# Substitutions in a minibinder against a DUF669 protein

The target is a DUF669 domain-containing protein from Aerococcaceae.

Target sequence: MQQVTANYDPKTNPSQAESIPPGEYDVVIEAVGHTVYESGYDAIAIKAKIVGGDHADRIELININVDPGNETYTKWPNLLNNAIRSMTQFIYATGLQLTDDDWEDQLTLGQAVGEALGKQCVLRITDTTSKKSGKTYRNYEFLAYDDMPAF

Starting binder, the first baseline: QEEFTKKERYRMLAFLANAFESPAGQELLFEAMKGDTSTETLEKMVEEMLSDIFEIFFGDDDDDQ

Folding the sequences together gives this model.
Amino acid sequence: MQQVTANYDPKTNPSQAESIPPGEYDVVIEAVGHTVYESGYDAIAIKAKIVGGDHADRIELININVDPGNETYTKWPNLLNNAIRSMTQFIYATGLQLTDDDWEDQLTLGQAVGEALGKQCVLRITDTTSKKSGKTYRNYEFLAYDDMPAF
Amino acid sequence: QEEFTKKERYRMLAFLANAFESPAGQELLFEAMKGDTSTETLEKMVEEMLSDIFEIFFGDDDDDQ
Repeated sequence: MQQVTANYDPKTNPSQAESIPPGEYDVVIEAVGHTVYESGYDAIAIKAKIVGGDHADRIELININVDPGNETYTKWPNLLNNAIRSMTQFIYATGLQLTDDDWEDQLTLGQAVGEALGKQCVLRITDTTSKKSGKTYRNYEFLAYDDMPAF
Repeated sequence: QEEFTKKERYRMLAFLANAFESPAGQELLFEAMKGDTSTETLEKMVEEMLSDIFEIFFGDDDDDQ
């Protein structure tokens, strides 16, 4: 039996056989908030449930850490900028309006984005495989229905 | 020998495995959680994954590697 953290909550979730394929999905936010995983990693965890289509009711978990004190971000600041962009996309796509104080720390932010619960948006899932290592990495974008002029 | 950044290296590996959903990263995180992986090995794993991520998601420039 794999350890509890084989998957963090998402890897021990239903996808033991296959992941949700890359694509754009209509989703409802089934859960969102600050989570601390067994490894010590903490993030705003977003459970996005697909509504409609071949993968309806499947849940994708997206983790976003925007803590500027995180050691990874201190060394590689570009990763923080990407995380902030992703969180900003989520906030905008779910129709939330946050203040600067809501960004004070991950716990406060997680509480503030809790109002995204039940909101709907588009989740774009992208898989890219490194030619150097052959490893595959997944990335996410959140898009508002009302403001999808690019698509 | 590694206590200065031991917890930080661990968090870096967990960050990469979770932020960029990578089966290989999750497997490495499992091994690291057992406590059998040296800090030097952890550092190399983190550096390799970061190199891949910067190449794929942020272009080919790795300013600080």

Every structure and every change in binding described here is computed, not measured.

## Helix 3, the tail and the loop after helix 1

If S to P at position 51 goes ahead, the baseline is predicted to remain the better binder. The binder's S51 lies in helix 3 and hydrogen bonds to target K132, whereas the proline design has no reliable placement on the target. Proline lacks both the hydroxyl and the backbone NH, so it probably gives up that bond and strains the helix.

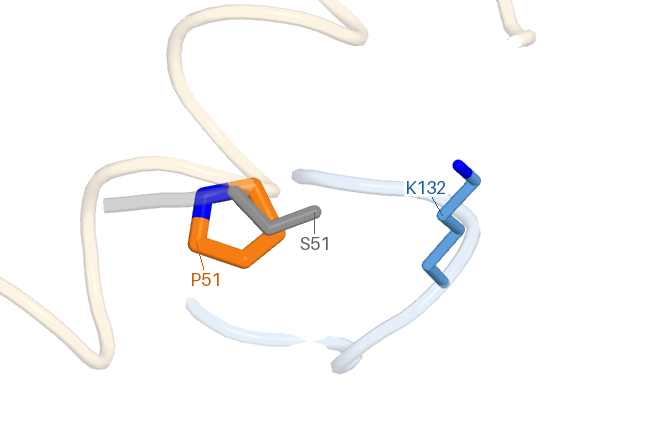
S to P at position 51 near target K132, with the old side chain gray, the new one orange and target residues blue. The close-ups each come from a single predicted structure, whose polar contacts are dashed; some don't hold up in repeat predictions, and the text doesn't count them.

Where Q to H at position 65 is made, the binder's predicted affinity is roughly preserved. Neither residue keeps a steady hold on the target from the tip of the tail. Binder M12 loses its packing on target T72, at no evident cost.

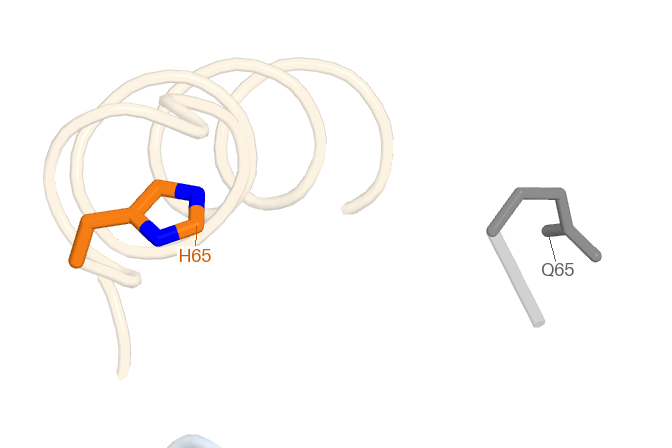
Q to H at position 65, with the old binder laid onto the new pose and no target residue close enough to draw.

With F to L at position 20, F to N at position 54 and D to L at position 64, the binder is expected to bind less tightly. In the baseline, binder F20, in the loop after helix 1, packs on target L79 and makes a backbone hydrogen bond with target R138. Binder F54 in helix 3 rests on target W76, and binder D64 in the tail has no steady partner. The new design's pose is uncertain. Removing aromatic rings from hydrophobic contacts is a plausible cause, but the substitutions cannot be judged separately.

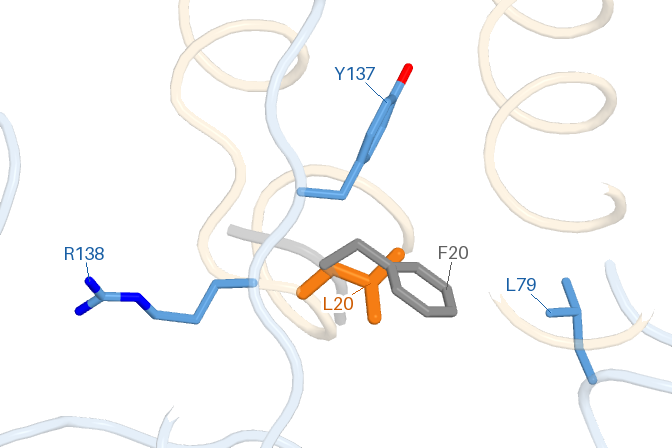
F to L at position 20, with target L79, Y137 and R138.

When introduced into this binder, D to N at position 63 has little predicted effect on binding. This tail residue makes no lasting target contact with or without its charge. A salt bridge appears between binder E21 and target K11, but brings no clear gain.

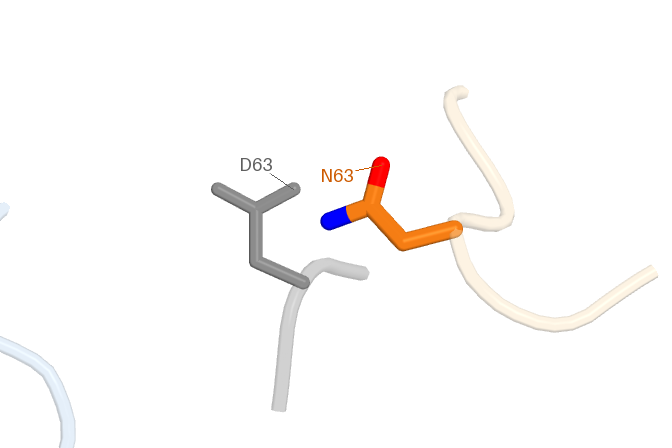
D to N at position 63, with the old binder laid onto the new pose and no target residue within drawing range.

If F to M at position 20, L to M at position 29 and F to Y at position 57 go ahead, the baseline is expected to stay the stronger binder. Besides F20, these substitutions alter binder L29, which packs from helix 2 on target S39, and binder F57, which packs from helix 3 on target Y137 and N139. No dependable pose emerges, so the blame cannot be assigned, although the ring at position 20 is again missing.

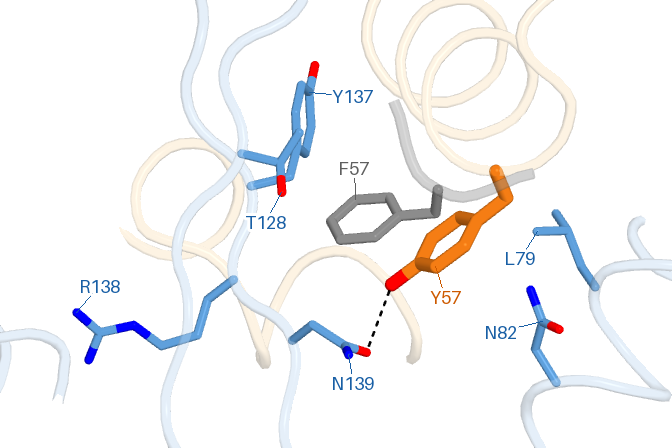
F to Y at position 57, with target residues including Y137 and N139.

Where F to E at position 20 is made alone, predicted affinity slips. The model cannot place this design with any certainty either. A carboxylate is a poor partner for target L79, and the result suggests that this loop position benefits from a large ring.

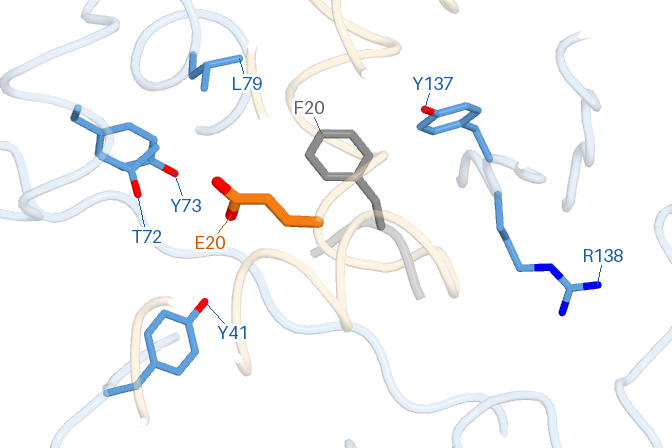
F to E at position 20, with target residues including L79, Y137 and R138.

## Helix 2 and the end of helix 1

With F to V at position 30, the binder is expected to bind about as tightly. Neither side chain at this helix 2 position engages the target consistently, which may be why the loss of bulk is tolerated. The starting sequence is still the baseline.

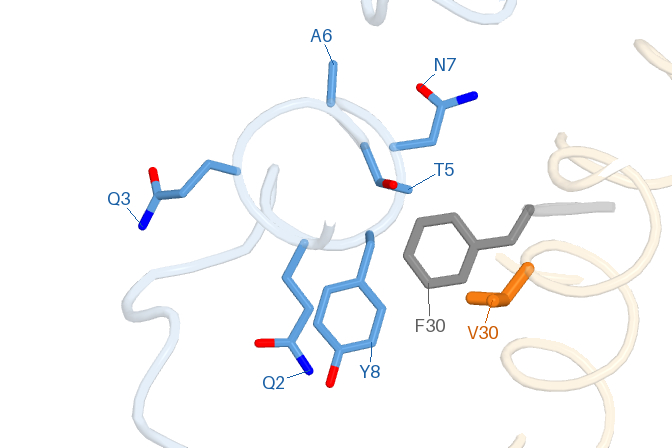
F to V at position 30, with target residues including Q2, Q3 and Y8.

When introduced into this binder, A to Q at position 19 improves predicted binding. Binder A19, at the end of helix 1, only grazes target Y41 and N63. Glutamine hydrogen bonds to target Y41 and Y73 and to the backbone of target N65, while packing on target I64 and N65. Its long side chain ends in an amide that both donates and accepts hydrogen bonds, so it probably satisfies polar groups that alanine cannot. Elsewhere, binder F4 gains packing on target E71, and binder M33 leaves target E38 and S39. This design becomes the baseline.

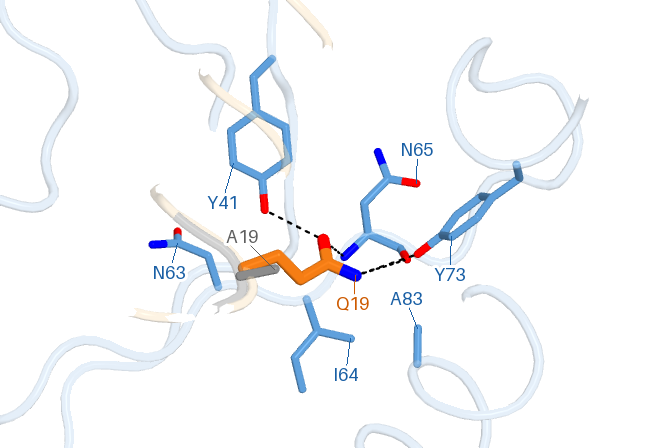
A to Q at position 19, with target residues including Y41, N65 and Y73.

## Helix 3 and the target's strands

If F to Y at position 30, I to L at position 56 and F to S at position 58 go ahead, the baseline is predicted to keep its lead. Binder Y30 finds new packing on target Y8, and binder L56 meets target T128, S130 and Y137 just as isoleucine does. Binder S58, however, keeps none of phenylalanine's packing on target N78 and L79. That loss is a likely contributor, though contacts along binder helix 1 also shift and no single substitution is isolated.

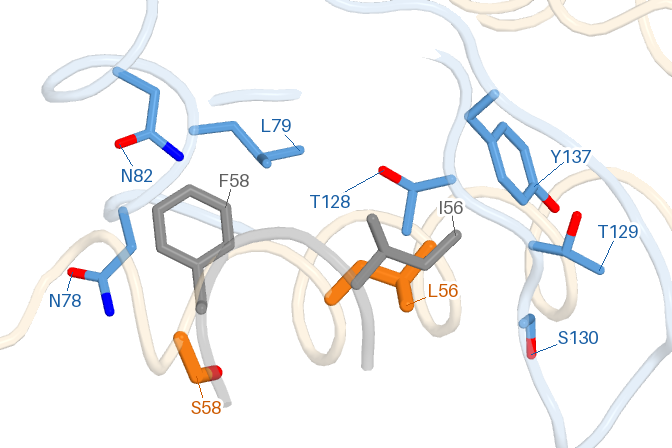
I to L at position 56 and F to S at position 58, with target residues including N78, L79, T128 and Y137.

Where M to F at position 49 is made, modelled affinity is largely preserved. Binder M49 only brushes target Y137, while phenylalanine packs against it. Meanwhile the salt bridge from binder E48 to target K135 disappears, as does binder F4's packing on target E71. The gains and losses may cancel, and the baseline stays.

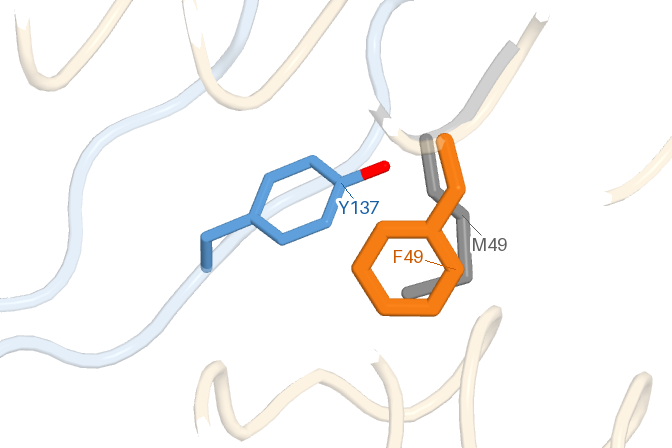
M to F at position 49, beside target Y137.

With E to D at position 48, the binder is expected to bind just about as tightly. The shorter acid drops the salt bridge to target K135, and binder S51 loses its hydrogen bond to target K132, while binder N18 gains packing on target N63. The salt bridge seems to be worth little, as is common for charge pairs near solvent.

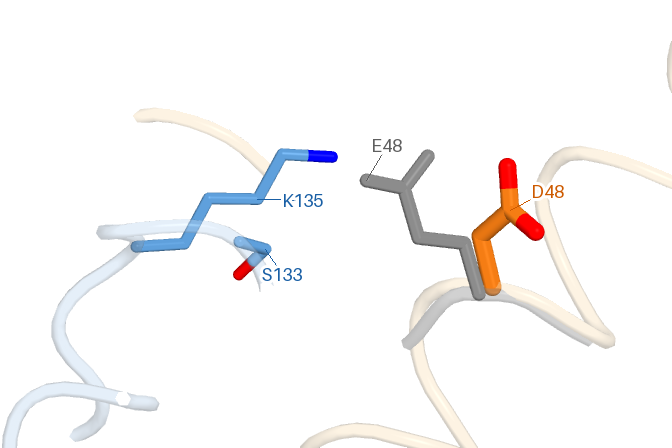
E to D at position 48, with target S133 and K135.

When introduced into this binder, E to Y at position 55 is predicted to impair binding. In the baseline, binder E55 hydrogen bonds to target S130 and the backbone of K131, and packs along target S130, K131 and K132. Tyrosine merely skims K131. A flexible acid apparently fits this lysine-rich turn better than a bulky neutral ring, and new contacts from binder N18 and F20 do not compensate.

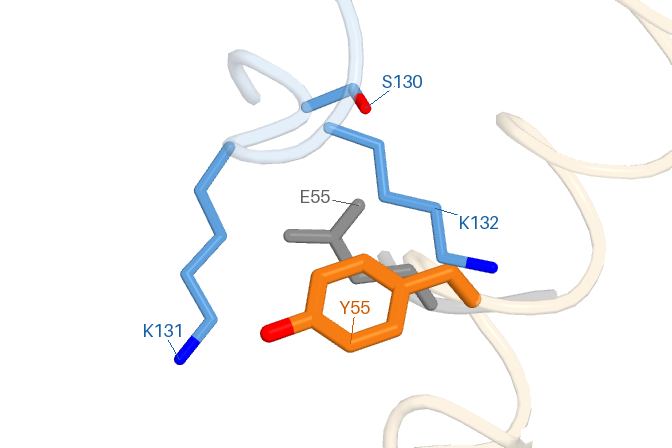
E to Y at position 55, with target S130, K131 and K132.

If I to L at position 56 goes ahead on its own, the baseline is again predicted to be the better binder. Leucine keeps the packing on target T128, S130 and Y137 and adds T129. Yet binder E55 loses its hydrogen bond and packing with target S130, and binder S51 loses its bond to target K132. Leucine branches farther from the backbone than isoleucine, and that shape may nudge its polar neighbours out of position. It may also have contributed to the earlier combination's decline.

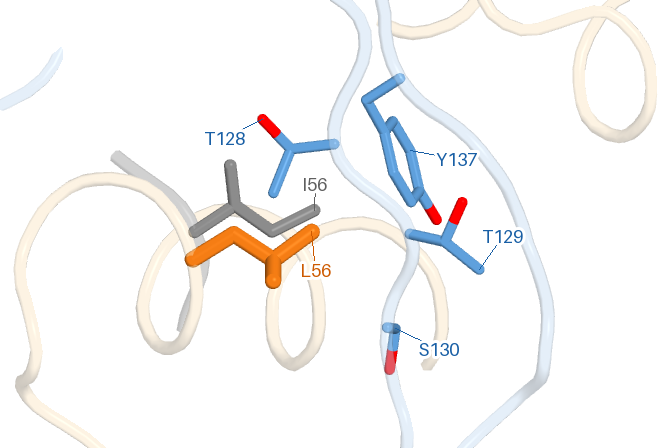
I to L at position 56, with target T128, T129, S130 and Y137.

## Helix 1 and the positions around the interface core

Where N to H at position 18 is made, predicted affinity climbs. Binder N18 hydrogen bonds to target D9 and packs on target Y41. Histidine gives up D9 but packs on both target Y37 and Y41 and hydrogen bonds to target S39, while its backbone bonds to target N63. A ring with polar nitrogens plausibly suits this mix of aromatic faces and hydroxyls. Although binder F4 loses its contact with target E71, the design becomes the baseline, carrying H18 and Q19.

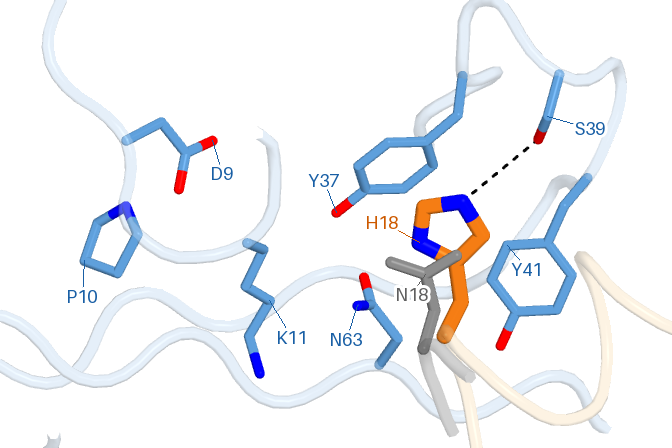
N to H at position 18, with target residues including D9, Y37, S39 and Y41.

With E to G at position 21, the binder is expected to bind less tightly. Binder E21 packs on target R138 and pairs with it backbone to backbone. Glycine has only glancing contact with target R138 and Y140, though binder S22 gains a hydrogen bond to the backbone of target T136. Removing the side chain takes away packing and probably loosens the loop enough to cost the backbone pairing.

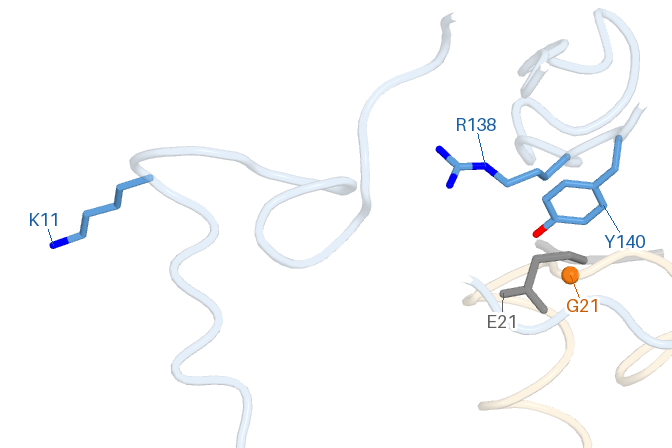
E to G at position 21, with target K11, R138 and Y140.

When introduced together, F to Y at position 20, I to V at position 56 and D to I at position 60 improve predicted binding. Binder Y20 keeps an aromatic ring but only lightly touches target L79, N82 and Y137, whereas F20 packs on L79. Binder V56 retains isoleucine's branching near the backbone and its packing on target T128, S130 and Y137. Position 60 in the binder's tail has no steady contact either way. The contacts do not explain the gain, and no one substitution can claim it. All three enter the baseline.

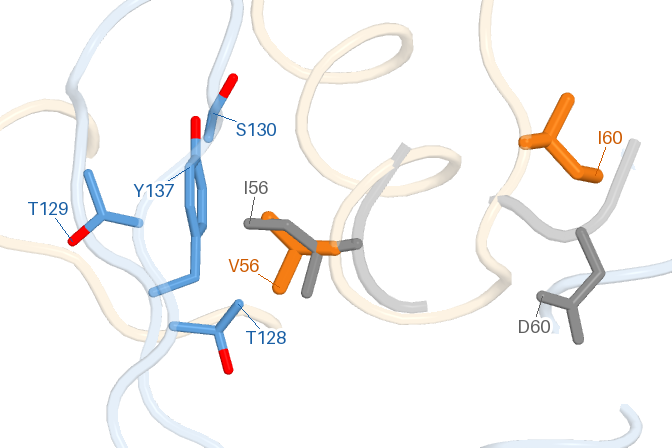
I to V at position 56 and D to I at position 60, with target T128, T129, S130 and Y137.

If F to Y at position 15 goes ahead, the baseline is predicted to be by far the better binder. Binder F15 nestles among target Y41, N65, N70, T72 and Y73. Tyrosine adds a hydrogen bond to Y73 but loses N65 and N70. Binder Q19 also stops packing on target N65, and binder E21 on target R138. The site probably has too little room for a hydroxyl, so the new bond comes at the price of the surrounding fit.

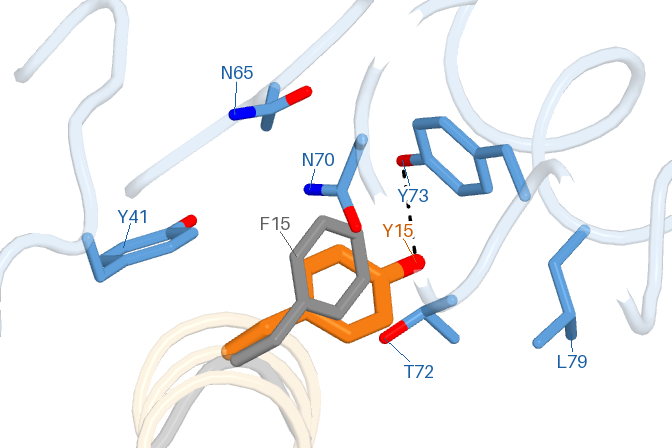
F to Y at position 15, with target residues including Y41, N65, N70 and Y73.

Where L to I at position 28 is made, predicted affinity falls sharply. Neither residue has a steady target contact, yet binder E21 loses its backbone bond and packing with target R138, and binder S22 leaves target Y137. The effect appears indirect: leucine in helix 2 may support the neighbouring loop in a way that isoleucine cannot.

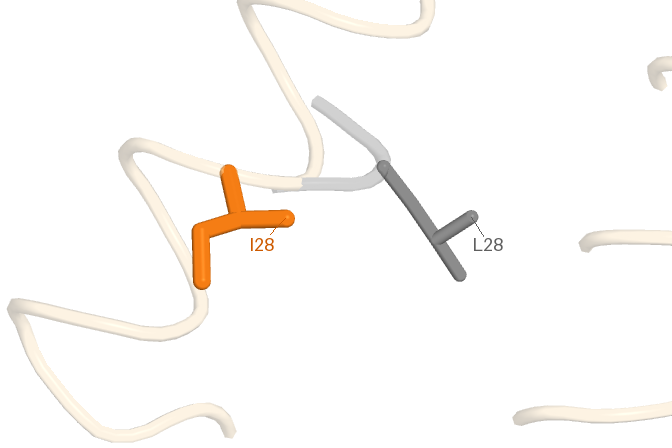
L to I at position 28, with the old binder laid onto the new pose and no target residue near enough to show.

With Q to H at position 19, the binder is expected to bind less tightly. Histidine keeps the hydrogen bonds to target Y41 and the backbone of N65, and packs on target I64 and N65. It loses the bond to target Y73 and the packing on Y41. The rigid ring seems unable to reach all the partners of glutamine's flexible amide, so Q19 stays.

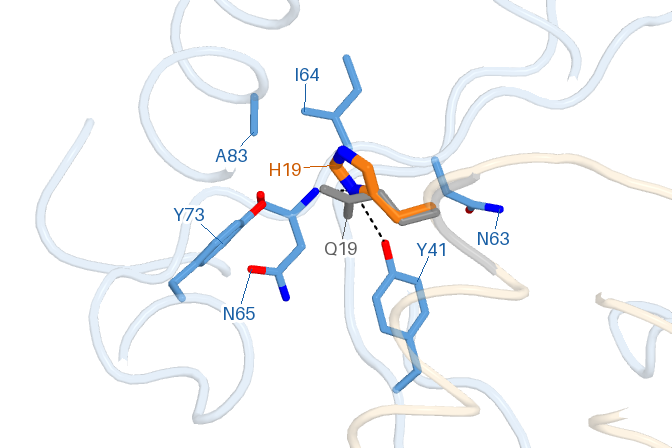
Q to H at position 19, with target residues including Y41, N65 and Y73.

## The whole interface

The best design carries N to H at position 18, A to Q at position 19, F to Y at position 20, I to V at position 56 and D to I at position 60. It is predicted to bind far better than the starting binder, and its interface is modelled with confidence.

Final sequence: QEEFTKKERYRMLAFLAHQYESPAGQELLFEAMKGDTSTETLEKMVEEMLSDIFEVFFGIDDDDQ

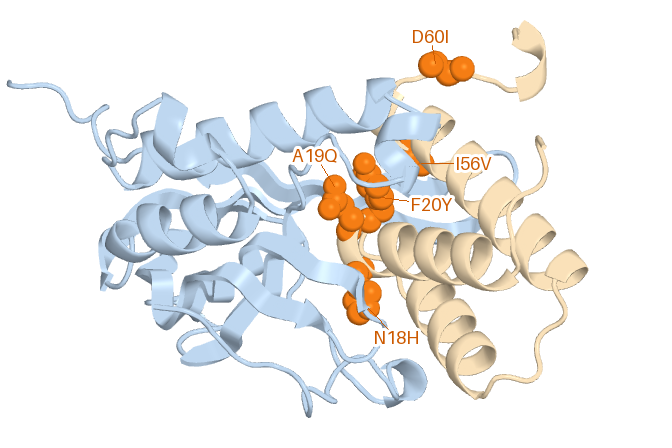
The final complex, with the target pale blue, the binder pale orange and the side chains that differ from the start as orange spheres.

On binder helix 1, the predictions favor phenylalanine at position 15, a polar ring at 18 against target Y37, S39 and Y41, and a flexible amide at 19 reaching target Y41, Y73 and N65. In the following loop they favor an aromatic residue at 20 and glutamate over glycine at 21, beside target R138. Leucine is preferred at binder position 28, apparently to support that loop.

On binder helix 3, they favor glutamate at 55 against target S130 to K132, and valine or isoleucine at 56 against target T128, S130 and Y137. The binder's phenylalanines at 54, 57 and 58 pack on target W76, Y137 and L79 respectively and look worth keeping, though they were changed only in combinations. Binder D52 hydrogen bonds to target S130, S133 and Y137 but is untested.

Binder positions 30, 48, 49, 63 and 65 tolerate the single substitutions tried. The predictions argue against proline at 51, an acid at 20, glycine at 21, histidine at 19 and tyrosine at 55. They also warn against seemingly mild swaps: leucine at 56 and, above all, tyrosine at 15 and isoleucine at 28.